Side chain by side chain: a minibinder for citrate lyase acyl carrier protein

The target is citrate lyase acyl carrier protein: MEIKKPALAGTLESSDCIVSVEPSMDNTIEINLTSTVKKQFGNEIIKVAKETLKNLGVNSVVMEINDKGALNCVIEARIEAAVCRASEINEFDWGNYKCQD

The starting design is an 89-residue minibinder: GNEEEPKKEMDEALKKLKSSPKPDNEVSLRIKIILKDPNGKVKYKRTYKQTKKEVKELNYSPDSLFDSIMEDRRDVIKYKEIEVTLIIQ

The site centers on the target helix running from Asn72 to Arg85. Small residues, including Cys73, Ala77 and Ala81, lie between its charged Glu76, Arg78, Glu80 and Arg85. Near one end, the target's Val37, Phe41 and Leu71 form a hydrophobic patch. The binder lays its second strand and third helix along the central helix, while its second helix and the following loop cover the patch.

All structures and outcomes here come from prediction, and no affinity has been measured. Each mutant is compared with the template, the best design so far, beginning with the starting design.

Tyr44Phe is predicted to leave binding about the same. On the binder's second strand, Tyr44 hydrogen bonds to the target's Glu80 and rests against its Trp94. Phenylalanine keeps the ring contact but has no hydroxyl for the hydrogen bond, which seems to be worth little here. The template keeps its tyrosine.

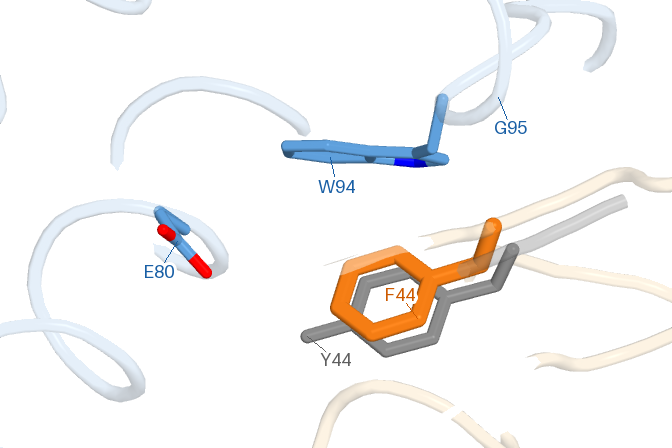
Tyr44Phe, with the old side chain in gray, the new one in orange, and target residues Glu80, Trp94 and Gly95 in blue. These views use one predicted model apiece and draw its polar contacts as dashes; the description keeps to bonds found in a majority of the models.

Asp72Gly is predicted to weaken binding greatly. From the binder's third helix, Asp72 sits against the target's Ala81 and forms salt bridges with its Arg78 and Arg85. The mutant cannot be placed reliably on the target. Glycine removes the negative charge between two arginines and also tends to destabilize helices, so both effects may contribute.

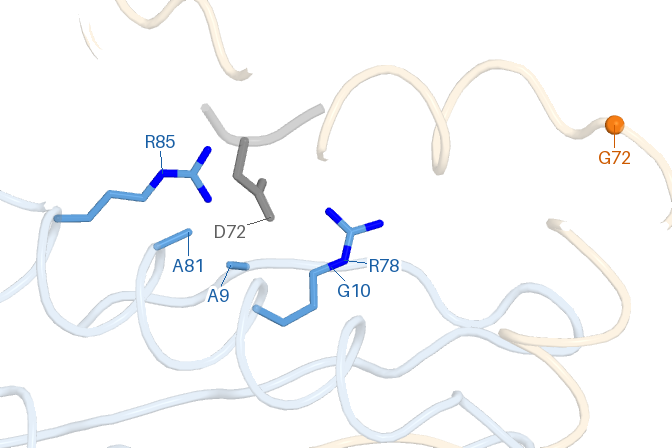
Asp72Gly laid onto the template's pose, near target residues Arg78, Ala81 and Arg85.

Lys45Tyr + Tyr60Arg + Arg73Val sharply weakens predicted binding. In the template, Lys45 only grazes the target, the loop residue Tyr60 lies against target Ser15 and Leu71, and Arg73 on the third helix contacts target Ala77 and pairs with target Glu80. No dependable pose emerges. A charge beside the hydrophobic patch could be costly, but the three mutations cannot be judged separately.

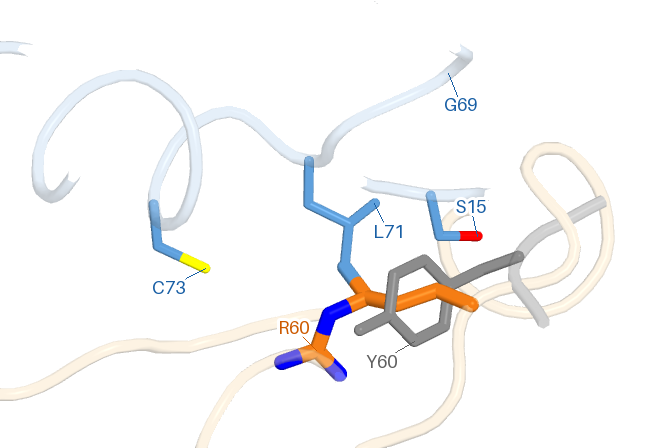
Tyr60Arg with target residues Ser15, Gly69, Leu71 and Cys73.

With Asp72Leu, binding is predicted to weaken, and the pose is again uncertain. Leucine suits a helix and offers surface for packing, which may be why it costs less than glycine. Neither can pair with the target's Arg78 and Arg85, so the two results suggest that this position needs its charge.

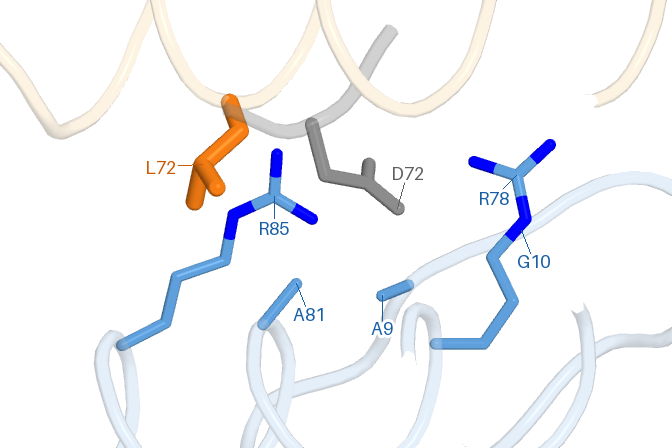
Asp72Leu superimposed on the template's pose, beside target residues Arg78, Ala81 and Arg85.

Glu57Val + Leu58Val + Ser68Tyr is predicted to weaken binding by a wide margin. On the binder's second helix, Glu57 touches target Phe41, while Leu58 reaches target Val37, Phe41, Gly69 and Leu71. Binder Ser68, on the third helix, meets target Val74. Without a trustworthy pose the cause is a guess: valine may fall short of the patch, or tyrosine may crowd a spot where serine fits. The starting design remains the template.

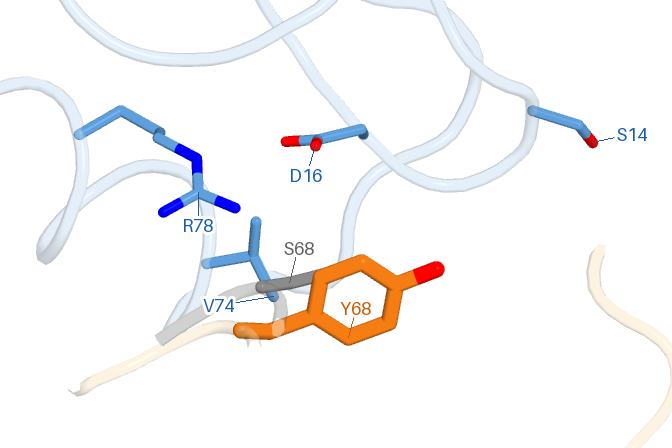
Ser68Tyr among target residues Ser14, Asp16, Val74 and Arg78.

Gln50Val is predicted to strengthen binding greatly. Gln50, on the binder's second strand, lies against target Leu71, and valine settles against target Cys73. Nearby, binder Glu54 gains contact with target Leu71, switches its hydrogen bond to the backbone of target Asn72, and no longer sits near the like charge of target Glu44. A compact hydrophobic residue that favors strands probably suits this nonpolar spot better than a flexible amide. This mutant becomes the template.

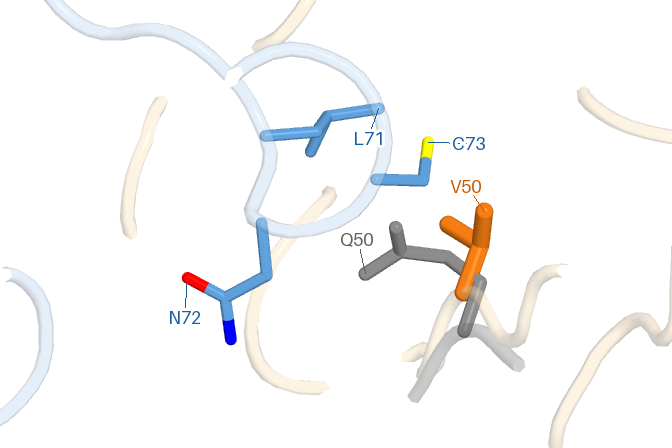
Gln50Val next to target residues Leu71, Asn72 and Cys73.

For Glu54Val + Ser68Tyr + Val76Trp, the prediction is much weaker binding. Valine cannot reproduce the hydrogen bond from binder Glu54 to the backbone of target Asn72. The other mutations add large rings to the third helix, where Ser68 meets target Val74 and Val76 meets target Cys84 and Arg85. Crowding is plausible, but there is no reliable pose to check. Ser68Tyr has now appeared in two large losses, though never alone.

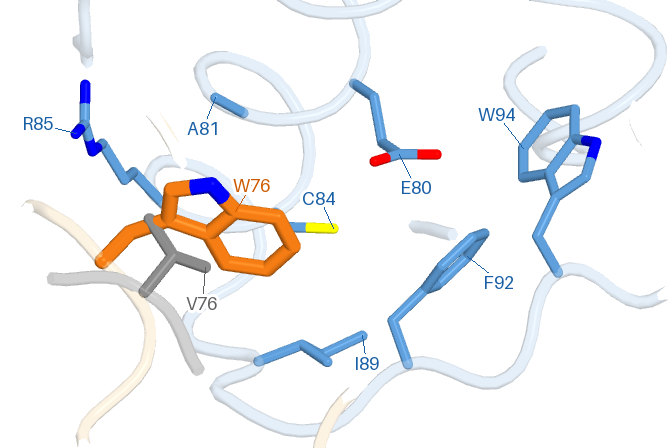
Val76Trp with target residues including Cys84, Arg85, Ile89 and Phe92.

Lys43Asn + Glu54Asp + Leu58His is predicted to weaken binding severely. Binder Lys43 only skims the target. Aspartate shortens the reach of binder position 54 toward target Leu71 and Asn72, and histidine brings a polar ring to the hydrophobic patch that binder Leu58 covers. Either could hurt, though the mutant's placement is too uncertain to tell.

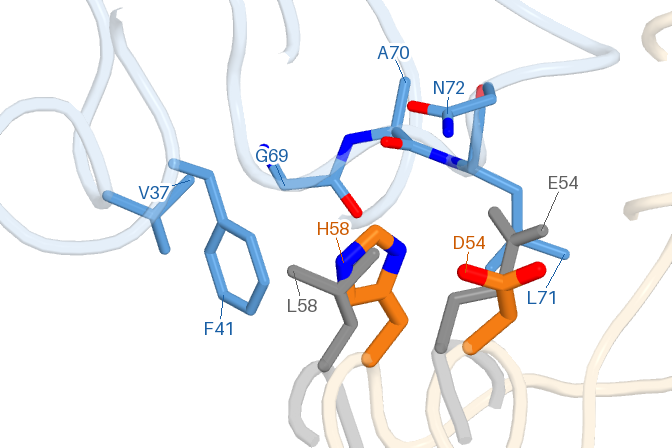
Leu58His and Glu54Asp near target residues Val37, Phe41, Leu71 and Asn72.

Ile69Ser greatly weakens predicted binding. Ile69 extends from the binder's third helix onto target Ala77, whereas serine holds no consistent contact. Other contacts shift too, including the loss of a salt bridge from binder Glu71 to target Arg78. The likely lesson is that a small target alanine needs a sizeable hydrophobic partner to fill the space above it.

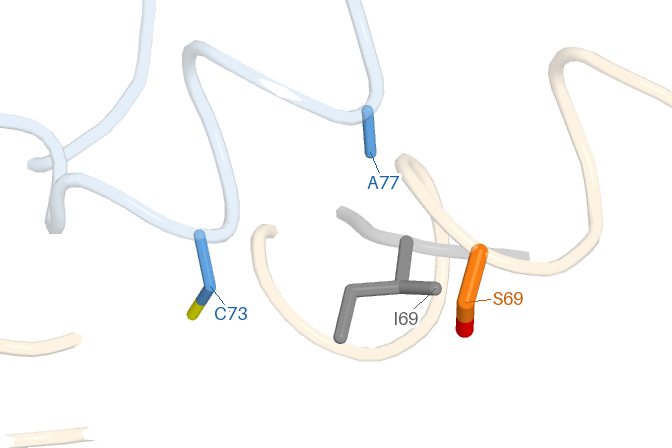
Ile69Ser opposite target residues Cys73 and Ala77.

Thr47Gly makes little difference to predicted binding. Threonine at this second-strand position just brushes target Gln100, and glycine is similarly marginal near target Tyr97 and Lys98. There appears to be little interaction to lose, and the template still carries Gln50Val alone.

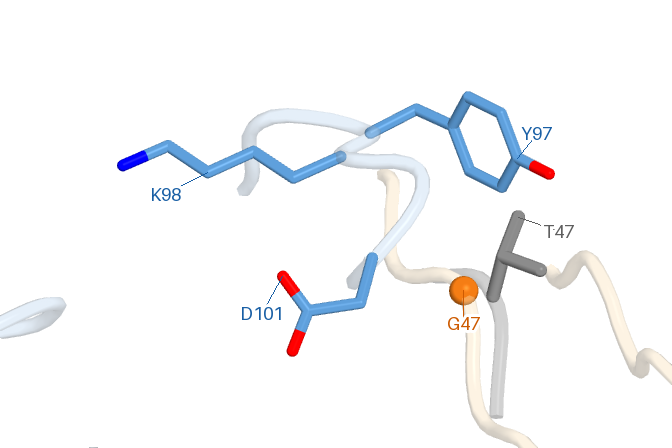
Thr47Gly with target residues Tyr97, Lys98 and Asp101.

Lys43Leu + Tyr60Met + Ile69Val is predicted to weaken binding. Binder Leu43 gains a backbone hydrogen bond with target Gly95. However, binder Met60 keeps target Leu71 while losing target Ser15, and binder Val69 no longer holds target Ala77. The hydrogen bond from binder Tyr48 to target Glu80 also goes. This fits a need for bulk at position 69, without isolating it.

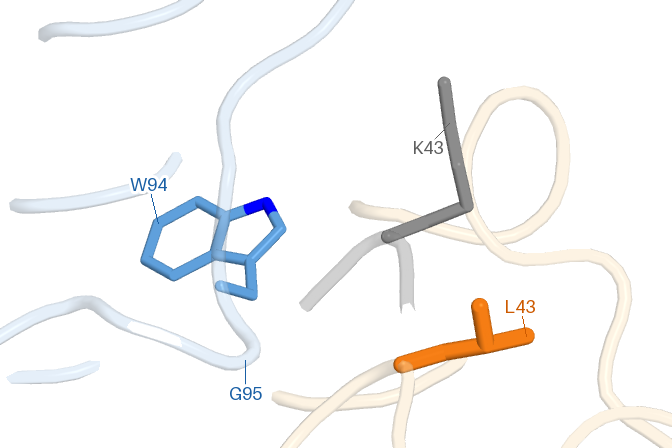
Lys43Leu beside target residues Trp94 and Gly95.

Arg30Lys + Pro38Lys + Tyr44Phe is predicted to strengthen binding. Binder positions 30, in the first strand, and 38, in a loop, have no lasting target contact before or after. Phe44 trades the hydrogen bond to target Glu80 for contact with target Trp94, while binder Asp72 picks up target Ala9 and a hydrogen bond to the backbone of target Gly10. Since Tyr44Phe alone is neutral in the starting design, the contacts do not settle which mutation helps. All three enter the template.

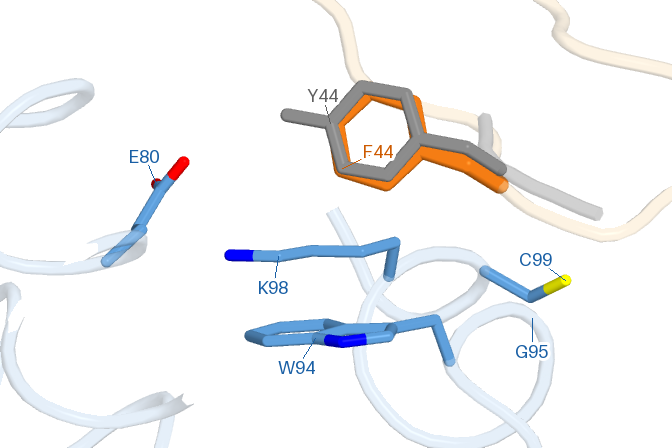
Tyr44Phe with target residues Glu80, Trp94, Gly95, Lys98 and Cys99.

With Glu71Arg, predicted binding holds about steady. Glu71, on the binder's third helix, pairs with target Arg78. Arginine instead pairs with target Asp16 and touches target Thr11, while sitting near the like charge of that same Arg78. The target offers both signs here, so either charge apparently finds a partner. The mutation is not kept.

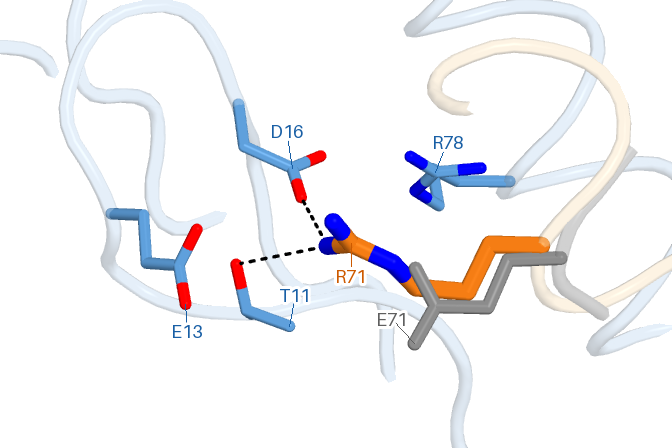
Glu71Arg among target residues Thr11, Glu13, Asp16 and Arg78.

Lys49Ile leaves predicted binding essentially unchanged. In the current template, this second-strand lysine makes only glancing contact with target Cys73, and isoleucine does little more, skimming target Cys73 and Gln100. Added hydrophobicity seems to bring nothing where it is hardly in contact, and Lys49 stays.

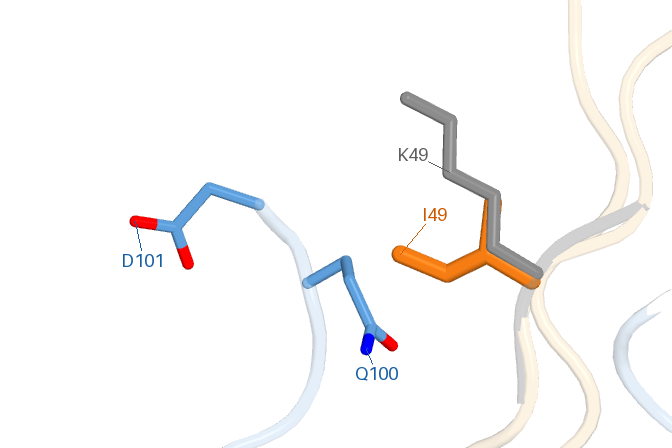
Lys49Ile near target residues Gln100 and Asp101.

Glu54Ser + Val55Asn + Tyr60Met is predicted to weaken binding substantially. Binder Ser54 loses the hold on target Leu71 and Asn72, Asn55 is as peripheral as the valine it replaces, and Met60 no longer sits firmly against target Ser15 and Leu71. Even the unchanged binder Leu58 loses target Val37, Phe41 and Gly69. Together, the mutations seem to loosen the second helix and its loop from the hydrophobic patch.

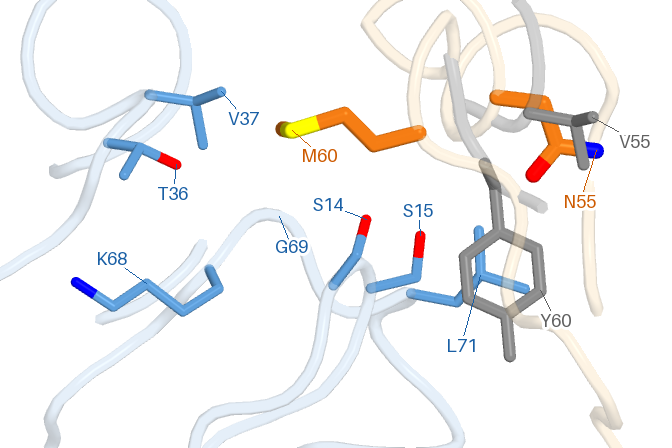
Tyr60Met and Val55Asn, with the old binder laid onto the new pose, near target residues Ser15, Val37, Gly69 and Leu71.

Arg73Ile strengthens predicted binding. The binder's third helix gives up a salt bridge to target Glu80, and isoleucine rests on target Ala81 instead. Binder Arg46, which also pairs with that glutamate, now packs against it, and binder Lys41 and Lys43 gain contacts with target Glu91. Covering the alanine may be worth more than supplying another positive charge. Valine here was part of a large loss, but it is smaller and came with two other mutations. Ile73 joins the template.

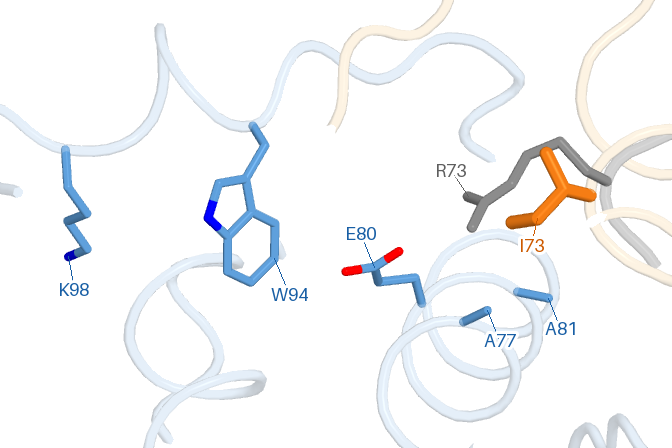
Arg73Ile with target residues Ala77, Glu80, Ala81 and Trp94.

Arg46Lys is predicted to weaken binding. On the binder's second strand, either residue forms salt bridges with target Glu76 and Glu80. Lysine, though, contacts target Tyr97 in place of Trp94, and binder Lys41 and Lys43 lose their salt bridges to target Glu91. Arginine's broad, flat end may hold the target's tail in a better arrangement, which charge alone would not ensure. Arg46 is retained.

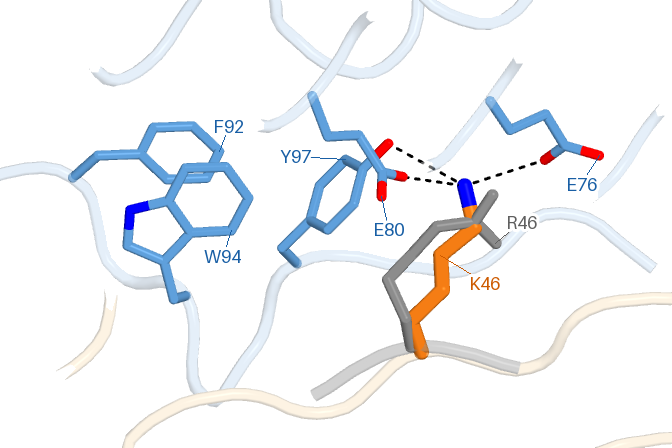
Arg46Lys among target residues Glu76, Glu80, Trp94 and Tyr97.

The best design of the series carries Arg30Lys + Pro38Lys + Tyr44Phe + Gln50Val + Arg73Ile. It has a confidently modelled interface and is predicted to bind far more strongly than the starting design.

Its sequence is: GNEEEPKKEMDEALKKLKSSPKPDNEVSLKIKIILKDKNGKVKFKRTYKVTKKEVKELNYSPDSLFDSIMEDIRDVIKYKEIEVTLIIQ

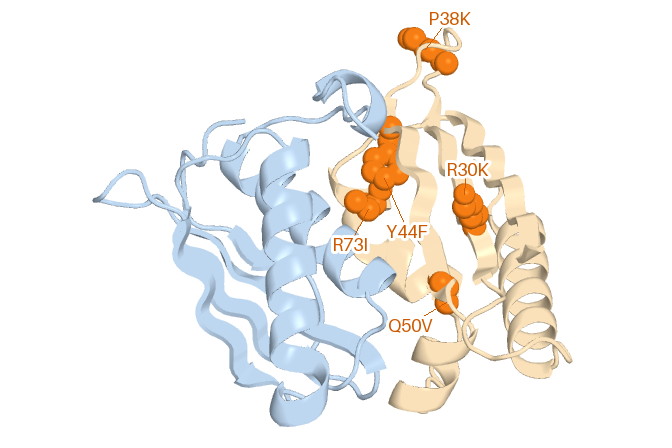
The whole final complex, with the target in pale blue, the binder in pale orange, and side chains that differ from the start as orange spheres.

Against this target, the predictions favor a hydrophobic center built from medium-sized side chains. That means binder Val50 against target Leu71 and Cys73, binder Ile69 over target Ala77, and binder Ile73 over target Ala81, each supported by a single mutation. They also favor keeping binder Glu54, Leu58 and Tyr60 around the target's hydrophobic patch, although that evidence comes only from combined mutations.

Around this center, the predictions favor an aspartate at binder position 72, facing target Arg78 and Arg85, and an arginine at binder position 46, facing target Glu76 and Glu80. In the final model, binder residues 43 to 45 also make backbone hydrogen bonds with target Phe92 and Trp94. Binder positions 44, 47, 49 and 71 tolerate the substitutions tried. The changes to avoid are removing the charge at 72, putting a small polar residue at 69, and swapping arginine for lysine at 46. Less certainly, the predictions also discourage shorter or more polar residues over the hydrophobic patch, and large rings at binder positions 68 and 76.